Scientist: Which surface of the target, a bacterial ankyrin repeat domain-containing protein, does this nanobody cover?

Target sequence: MQNRELPPPIDPAVVREYVLNAHGDLARVEQLIAQEPRLVNAVWDWGGGDWESGLGAAAHTGRKEIARFLLAHGARIDLFAAAMLDQLEIVRATLEAFPSALHVPGPHGIPLLAHAKIGGADSVVAHLEALLSREEQ

Starting nanobody: QVQLAESGGGLVQPGGSLRLSCSASGGTLLLIAMGWYRQAPGKQRELVASIYMYNGKVTNYADSVKGRFTISRDNVEKRVYLEMNNLKPEDTAVYYCNARVGRVNYWGQGTQVTVSS

Co-folded model of the target and the binder:
């Protein structure tokens, strides 16, 4: 039986820098991914269970160019990035299957609707507002 | 820790205008949103307006101020402004700056706005 040793974990300081810069610095994100492609799905815990991926950072800040770059490099799509990018069919199907996801916040406690708004995602905003309005009745 | 510096309150006649300003300093790395809440005597603190610092087009307003108040921000200076127009006596309150950093909310000391003849 043959074991292969994995490389050491990526330096936490590098993970933190990557996630931080995914909020708005495409050039730095490009540099970090070029140097270490395995960062693309890295996630940082800001404390208190406030977990954030690079794609998550781009999603709540409305940085479509960063989000698309990360997706092109293997980032795993999630509901919040889909909402920001106006991917209505993804959002609709997810909420049909898991209705409680409407109220699960993203990084920093930011609501799903806020992600859609920051992305100018008119189709998703209309859909989410309709769902929220029905709950008020 | 985050420190908030507020300015711009005062006494104004009905129909008048005021501009509130608030700046955030200190640990502002994850500054998500800033905004204004108000509290009149005997009442609970209520949201007036908020704005996302990363995208100034994402705003939220209390129904009672829509069309009269405008919130804006400068994310480089970590500053938020509230333009209050067509002020009414019911707008009289202490106005508190709020900053959301990660999951934590920080509050200013408050500035008095009085709308009276």
């Amino acid at each position: 039986m043959q074991n292969r040793e994995l490389p050491p974990p990526i330096d936490p300081a590098v993970v933190r820098e990557y996630v931080l810069n995914a909020h708005g610095d495409l050039a730095r994100v490009e540099q970090l991914i070029a140097q270490e492609p395995r960062l693309v799905n890295a996630v940082w815990d800001w404390g208190g269970g406030d977990w954030e991926s690079g794609l998550g950072a781009a999603a709540h800040t409305g940085r479509k160019e960063i989000a698309r770059f990360l997706l092109a490099h293997g980032a795993r799509i999630d509901l919040f990035a889909a909402a920001m990018l106006d991917q209505l069919e993804i959002v609709r199907a997810t909420l049909e299957a898991f209705p409680s996801a409407l109220h699960v916040p993203g990084p920093h406690g930011i609501p799903l609707l806020a992600h859609a708004k920051i992305g100018g995602a008119d189709s998703v905003v209309a859909h989410l507002e309709a769902l929220l309005s029905r709950e008020e009745q | 820790q985050v420190q908030l510096a507020e300015s711009g309150g005062g006494l104004v006649q009905p129909g008048g205008s005021l501009r509130l300003s608030c700046s955030a300093s200190g640990g502002t790395l994850l500054l998500i949103a800033m905004g204004w809440y108000r509290q009149a005597p005997g009442k609970q603190r209520e949201l007036v307006a908020s704005i996302y610092m990363y995208n100034g087009k994402v705003t939220n307003y209390a129904d009672s101020v829509k069309g009269r108040f405008t919130i804006s921000r400068d994310n480089v200076e970590k500053r938020v402004y509230l333009e209050m127009n067509n002020l009414k006596p019911e707008d009289t309150a202490v106005y508190y700056c709020n900053a959301r950093v990660g999951r934590v909310n920080y509050w200013g000391q408050g500035t008095q706005v009085t709308v009276s003849s």

Colleague: It covers helices bearing Leu20, His23, Thr61 and Ile118, strands bearing Trp46 and Asp50, and a loop with His108 and Ile110. Numbering is sequential along each chain, not by an antibody scheme. All structures and binding changes here are computational predictions rather than observations.

Scientist: What does G102K do in the binder's CDR3?

Colleague: It is predicted to improve binding, so this design becomes the reference, the best so far and the basis for the next substitution. Gly102 only grazes the target's Asp50 and His108, whereas lysine rests against target Trp46, probably using its hydrocarbon stem to cover the ring. Elsewhere, binder Tyr52 gains contact with target His60, while binder Leu30 and Tyr54 lose target His108 and His23, respectively.

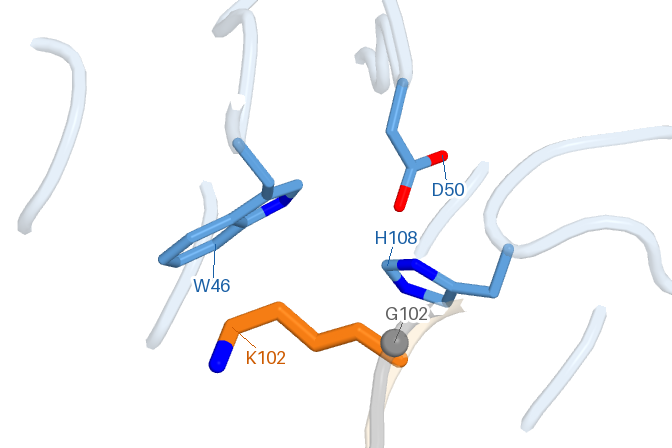
G102K, with the old residue in gray, the new one in orange and target Trp46, Asp50 and His108 in blue. Each close-up shows one of several predicted models, with close polar atoms joined by dashes; the discussion ignores those that don't recur across predictions.

Scientist: And L29G, in CDR1?

Colleague: That is predicted to impair binding severely. Leu29 only brushes the target's Arg16, Leu20 and Trp46, and the glycine design cannot be placed reliably. Such light contacts don't explain the loss, though glycine may loosen the loop.

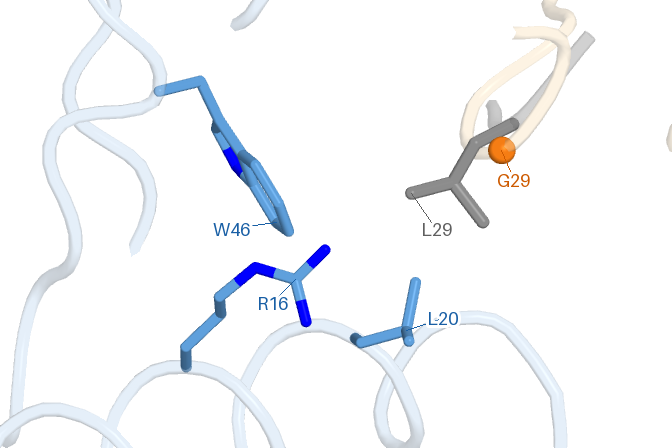
The L29G site beside target Arg16, Leu20 and Trp46.

Scientist: What happens with R103H in CDR3?

Colleague: It is predicted to impair binding, so arginine stays. Both side chains lie against the target's Asp50 and His108, but only arginine hydrogen-bonds to the backbone of target Gly48, perhaps because histidine is too short. Binder Asn55 also loses its hydrogen bond to the backbone of target Ile118.

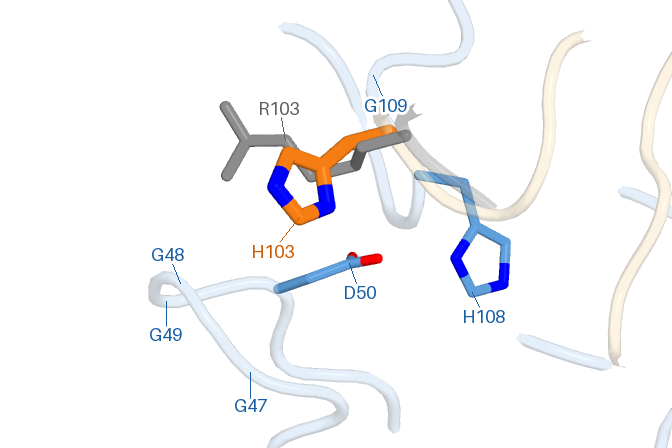
R103H with target Gly48, Asp50 and His108.

Scientist: How does L29E fare?

Colleague: Glutamate is predicted to improve binding, and it joins Lys102 in the reference. Leucine's glancing contacts give way to a salt bridge with target Arg16 and packing against target Leu20. The charge pairing plausibly outweighs binder Arg103's lost packing against target Asp50.

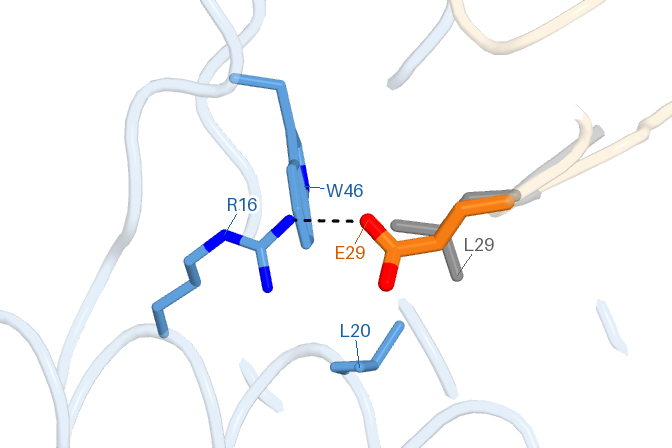
L29E with target Arg16, Leu20 and Trp46.

Scientist: What about N105H in CDR3?

Colleague: Predicted binding is essentially unchanged, and the reference stands. Neither residue touches the target steadily. Binder Arg100 gains a hydrogen bond to the backbone of target Gly109, while binder Arg103 trades a salt bridge with target Asp50 for packing.

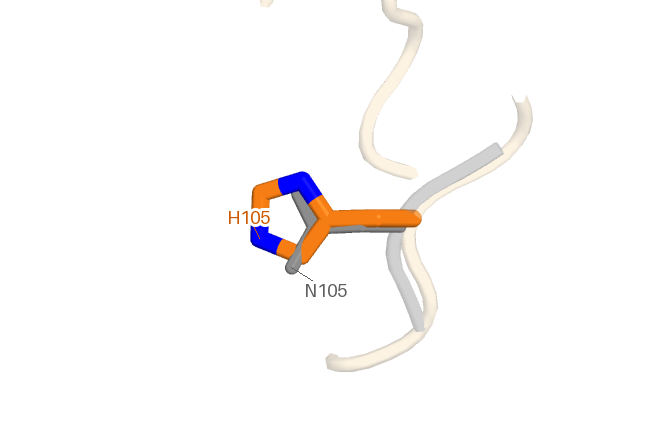
N105H, with no target residue near enough to draw.

Scientist: What does Y52T do in CDR2?

Colleague: It is predicted to impair binding greatly. Tyr52 hydrogen-bonds to both the backbone and side chain of target His60, and nestles against target His60, Ile110 and Ile118. Threonine keeps only Ile118, suggesting that it cannot fill the ring's space. Binder Arg103 also loses its salt bridge, and new packing by binder Tyr54 and Asn55 does not compensate.

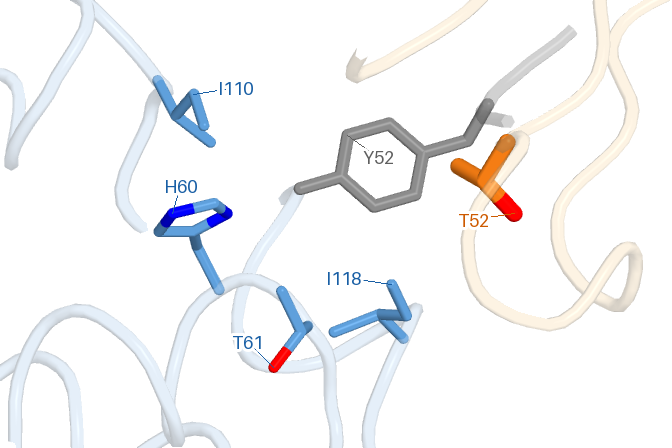
Y52T among target His60, Thr61, Ile110 and Ile118.

Scientist: And K102L?

Colleague: Binding is predicted to stay about level, so lysine remains. Leucine preserves the contact with target Trp46 and adds target His108. That suggests the position uses a nonpolar stretch of side chain more than a positive charge.

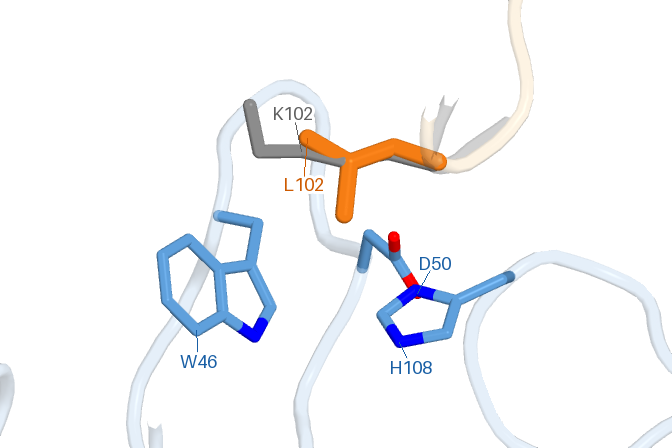
K102L with target Trp46, Asp50 and His108.

Scientist: What comes of Y52V?

Colleague: Valine is predicted to impair binding sharply. No dependable bound arrangement emerges, so its contacts cannot be compared with tyrosine's. Both threonine and valine are short and branched, so the likely problem is losing the large ring, whatever the replacement's polarity.

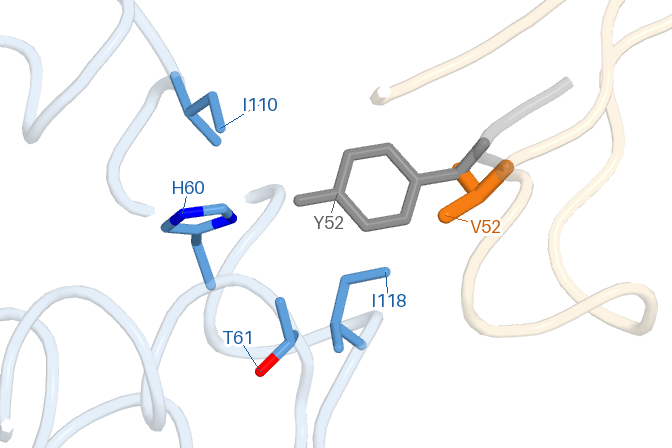
The Y52V site among target His60, Thr61, Ile110 and Ile118.

Scientist: How about Y54D, also in CDR2?

Colleague: It makes little difference to predicted binding and is not kept. Aspartate touches target Thr61 as tyrosine does, so that contact apparently needs no ring. Nearby, binder Tyr52 gives up its hydrogen bonds to target His60 and meets target Ala114.

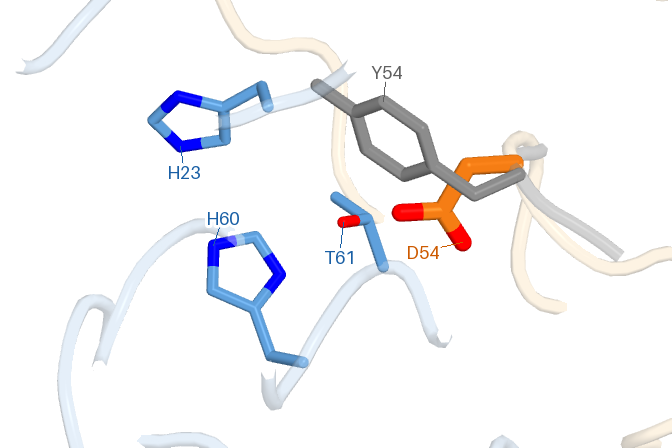
Y54D with target His23, His60 and Thr61.

Scientist: And Y54H?

Colleague: Predicted binding again holds steady, leaving the reference as it is. Histidine retains target Thr61, binder Tyr52 makes the same exchange, and binder Arg103 gains packing against target Asp50.

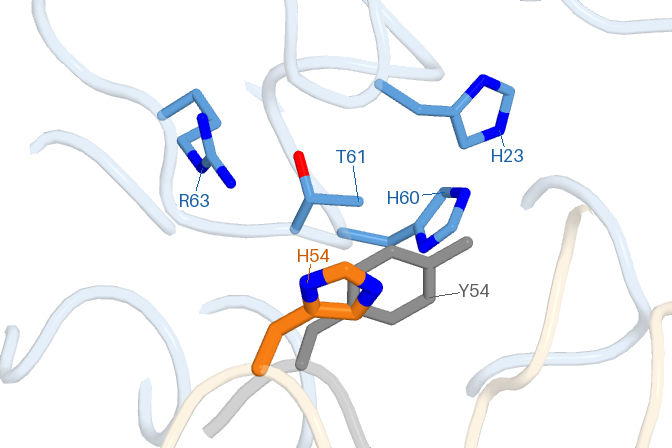
Y54H with target His23, His60, Thr61 and Arg63.

Scientist: And Y54V?

Colleague: This substitution is predicted to improve binding, and the reference now carries L29E/Y54V/G102K. Valine touches target Ile118 as well as Thr61. Tyrosine, aspartate and histidine all lack that nonpolar contact here, making it a plausible cause. Binder Arg103 loses its salt bridge, and binder Tyr52 again exchanges its hydrogen bonds for target Ala114, so its bulk probably matters more than those bonds.

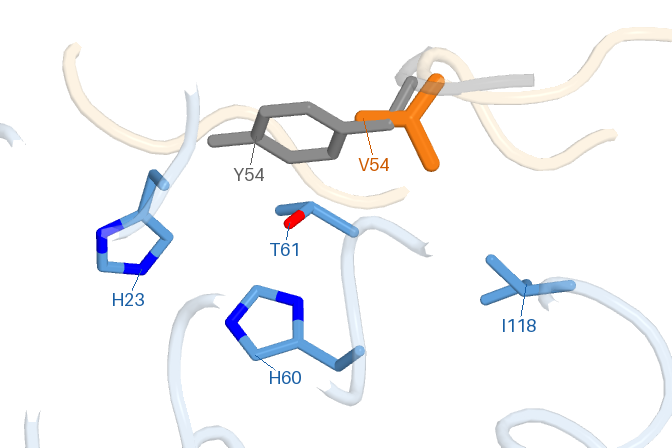
Y54V with target His23, His60, Thr61 and Ile118.

Scientist: What does K102G do in this reference?

Colleague: Restoring glycine is predicted to impair binding heavily. Lys102 here lies against the target's Trp46 and His108, while glycine merely skims His108. Binder Leu30 also shifts from target Leu20 to His108. This supports the idea that those rings need a side chain to cover them.

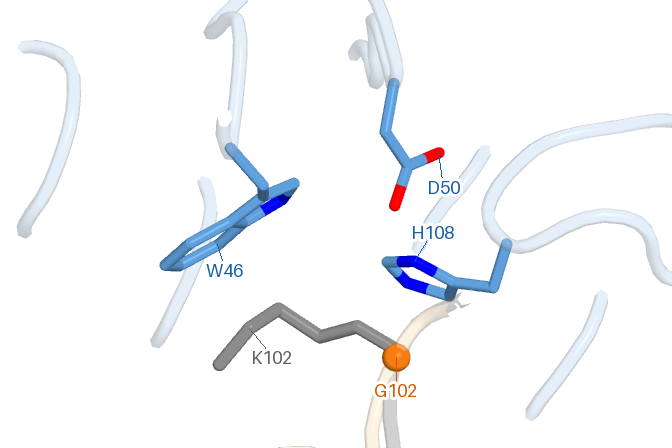
K102G with target Trp46, Asp50 and His108.

Scientist: And N105H, now that Val54 is present?

Colleague: Binding is predicted to be much the same, so asparagine stays. Neither residue makes lasting contact with the target, although binder Arg103 regains its salt bridge to target Asp50.

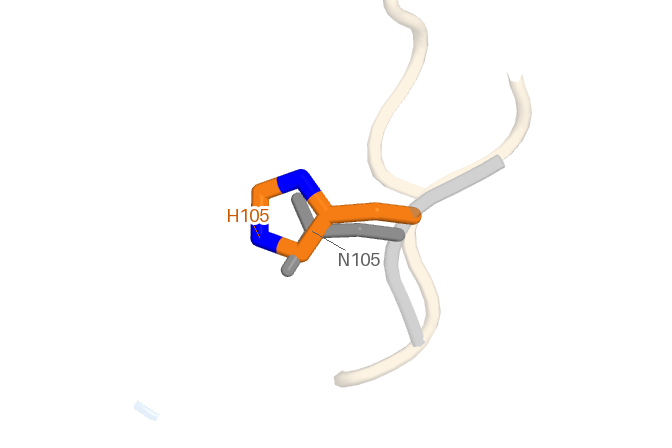
N105H, with no target residue within drawing range.

Scientist: What is the effect of V58R in CDR2?

Colleague: Arginine is predicted to impair binding badly. Val58 sits against the target's Lys117 and Ile118, whereas the arginine design has no trustworthy placement. A long, positive side chain might crowd this spot or repel Lys117, but that is inference.

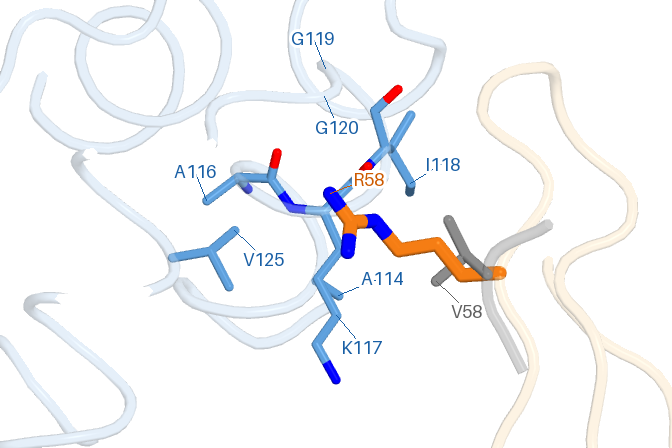
V58R laid onto the reference's pose, near target Ala114, Lys117 and Ile118.

Scientist: What about E29D?

Colleague: It is predicted to impair binding, so glutamate is retained. Glu29 pairs with target Arg16 and leans on target Leu20, but aspartate holds no steady contact. It has the same charge and one methylene fewer, so reach seems to matter. Binder Arg103 recovers its salt bridge without making up the difference.

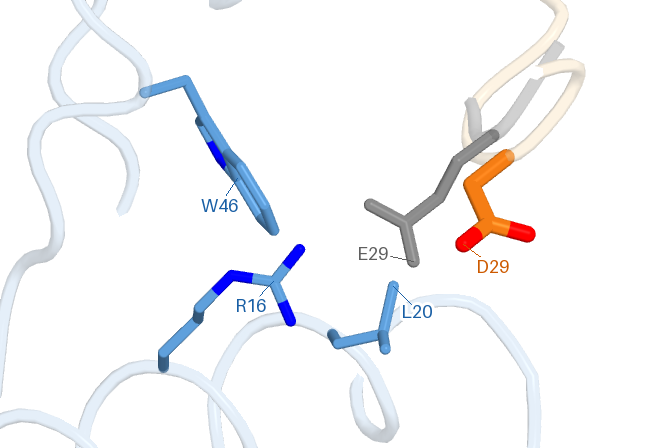
E29D with target Arg16, Leu20 and Trp46.

Scientist: And K102Q?

Colleague: Glutamine is predicted to impair binding. It keeps target Trp46 and adds a hydrogen bond to target Asp50, but loses target His108. Binder Leu30 also loses target Leu20, while binder Arg103 regains its salt bridge. An amide may suit these rings less well than the larger hydrocarbon portions of lysine and leucine.

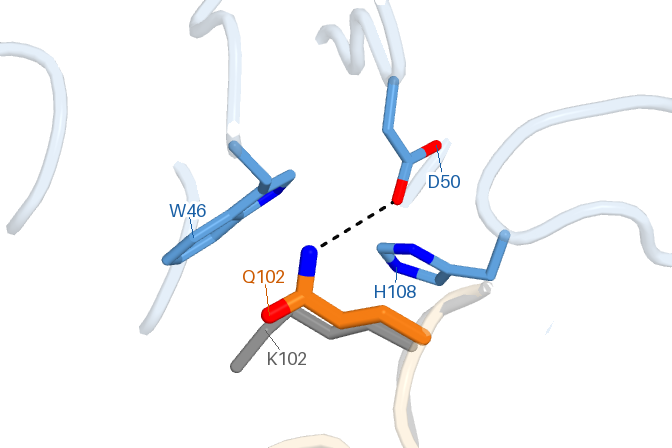
K102Q with target Trp46, Asp50 and His108.

Scientist: Which design comes out best overall?

Colleague: L29E/Y54V/G102K, which is predicted to improve binding greatly over the start. Confidence in its modelled interface is moderate.

Its sequence is: QVQLAESGGGLVQPGGSLRLSCSASGGTELLIAMGWYRQAPGKQRELVASIYMVNGKVTNYADSVKGRFTISRDNVEKRVYLEMNNLKPEDTAVYYCNARVKRVNYWGQGTQVTVSS

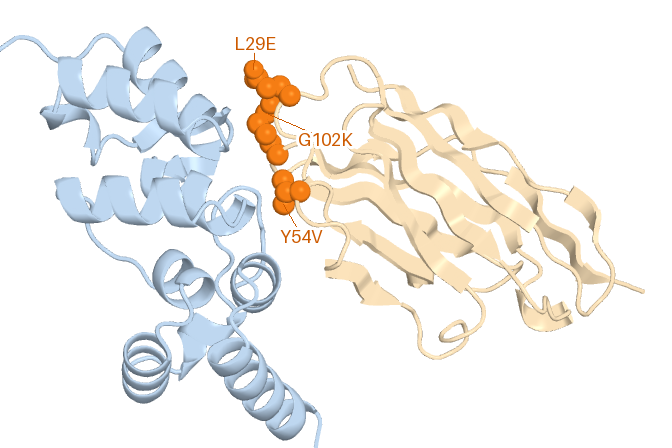
The whole final complex, with the target pale blue, the binder pale orange and the L29E/Y54V/G102K side chains as orange spheres.

Scientist: So what does this target want from a binder?

Colleague: In CDR1, the predictions favor glutamate at 29, long enough to pair with target Arg16. Beside it, binder Leu30 covers target Leu20, His23 and Trp46, and binder Ile32 covers target His108 and Ile110, though neither position is varied here.

In CDR2, they favor packing around target Ile118, with a large tyrosine ring at 52 and compact, nonpolar valines at 54 and 58. In CDR3, they favor lysine or leucine at 102 against target Trp46 and His108, and arginine at 103 to reach the backbone of target Gly48. Binder Asn55 and Arg100, also never varied, add hydrogen bonds to the target's backbone.

The predictions argue against glycine at 29 or 102, aspartate at 29, short branched residues at 52, arginine at 58, glutamine at 102 and histidine at 103. They also give little reason to pursue polar contacts with target Asp50 at the expense of packing elsewhere.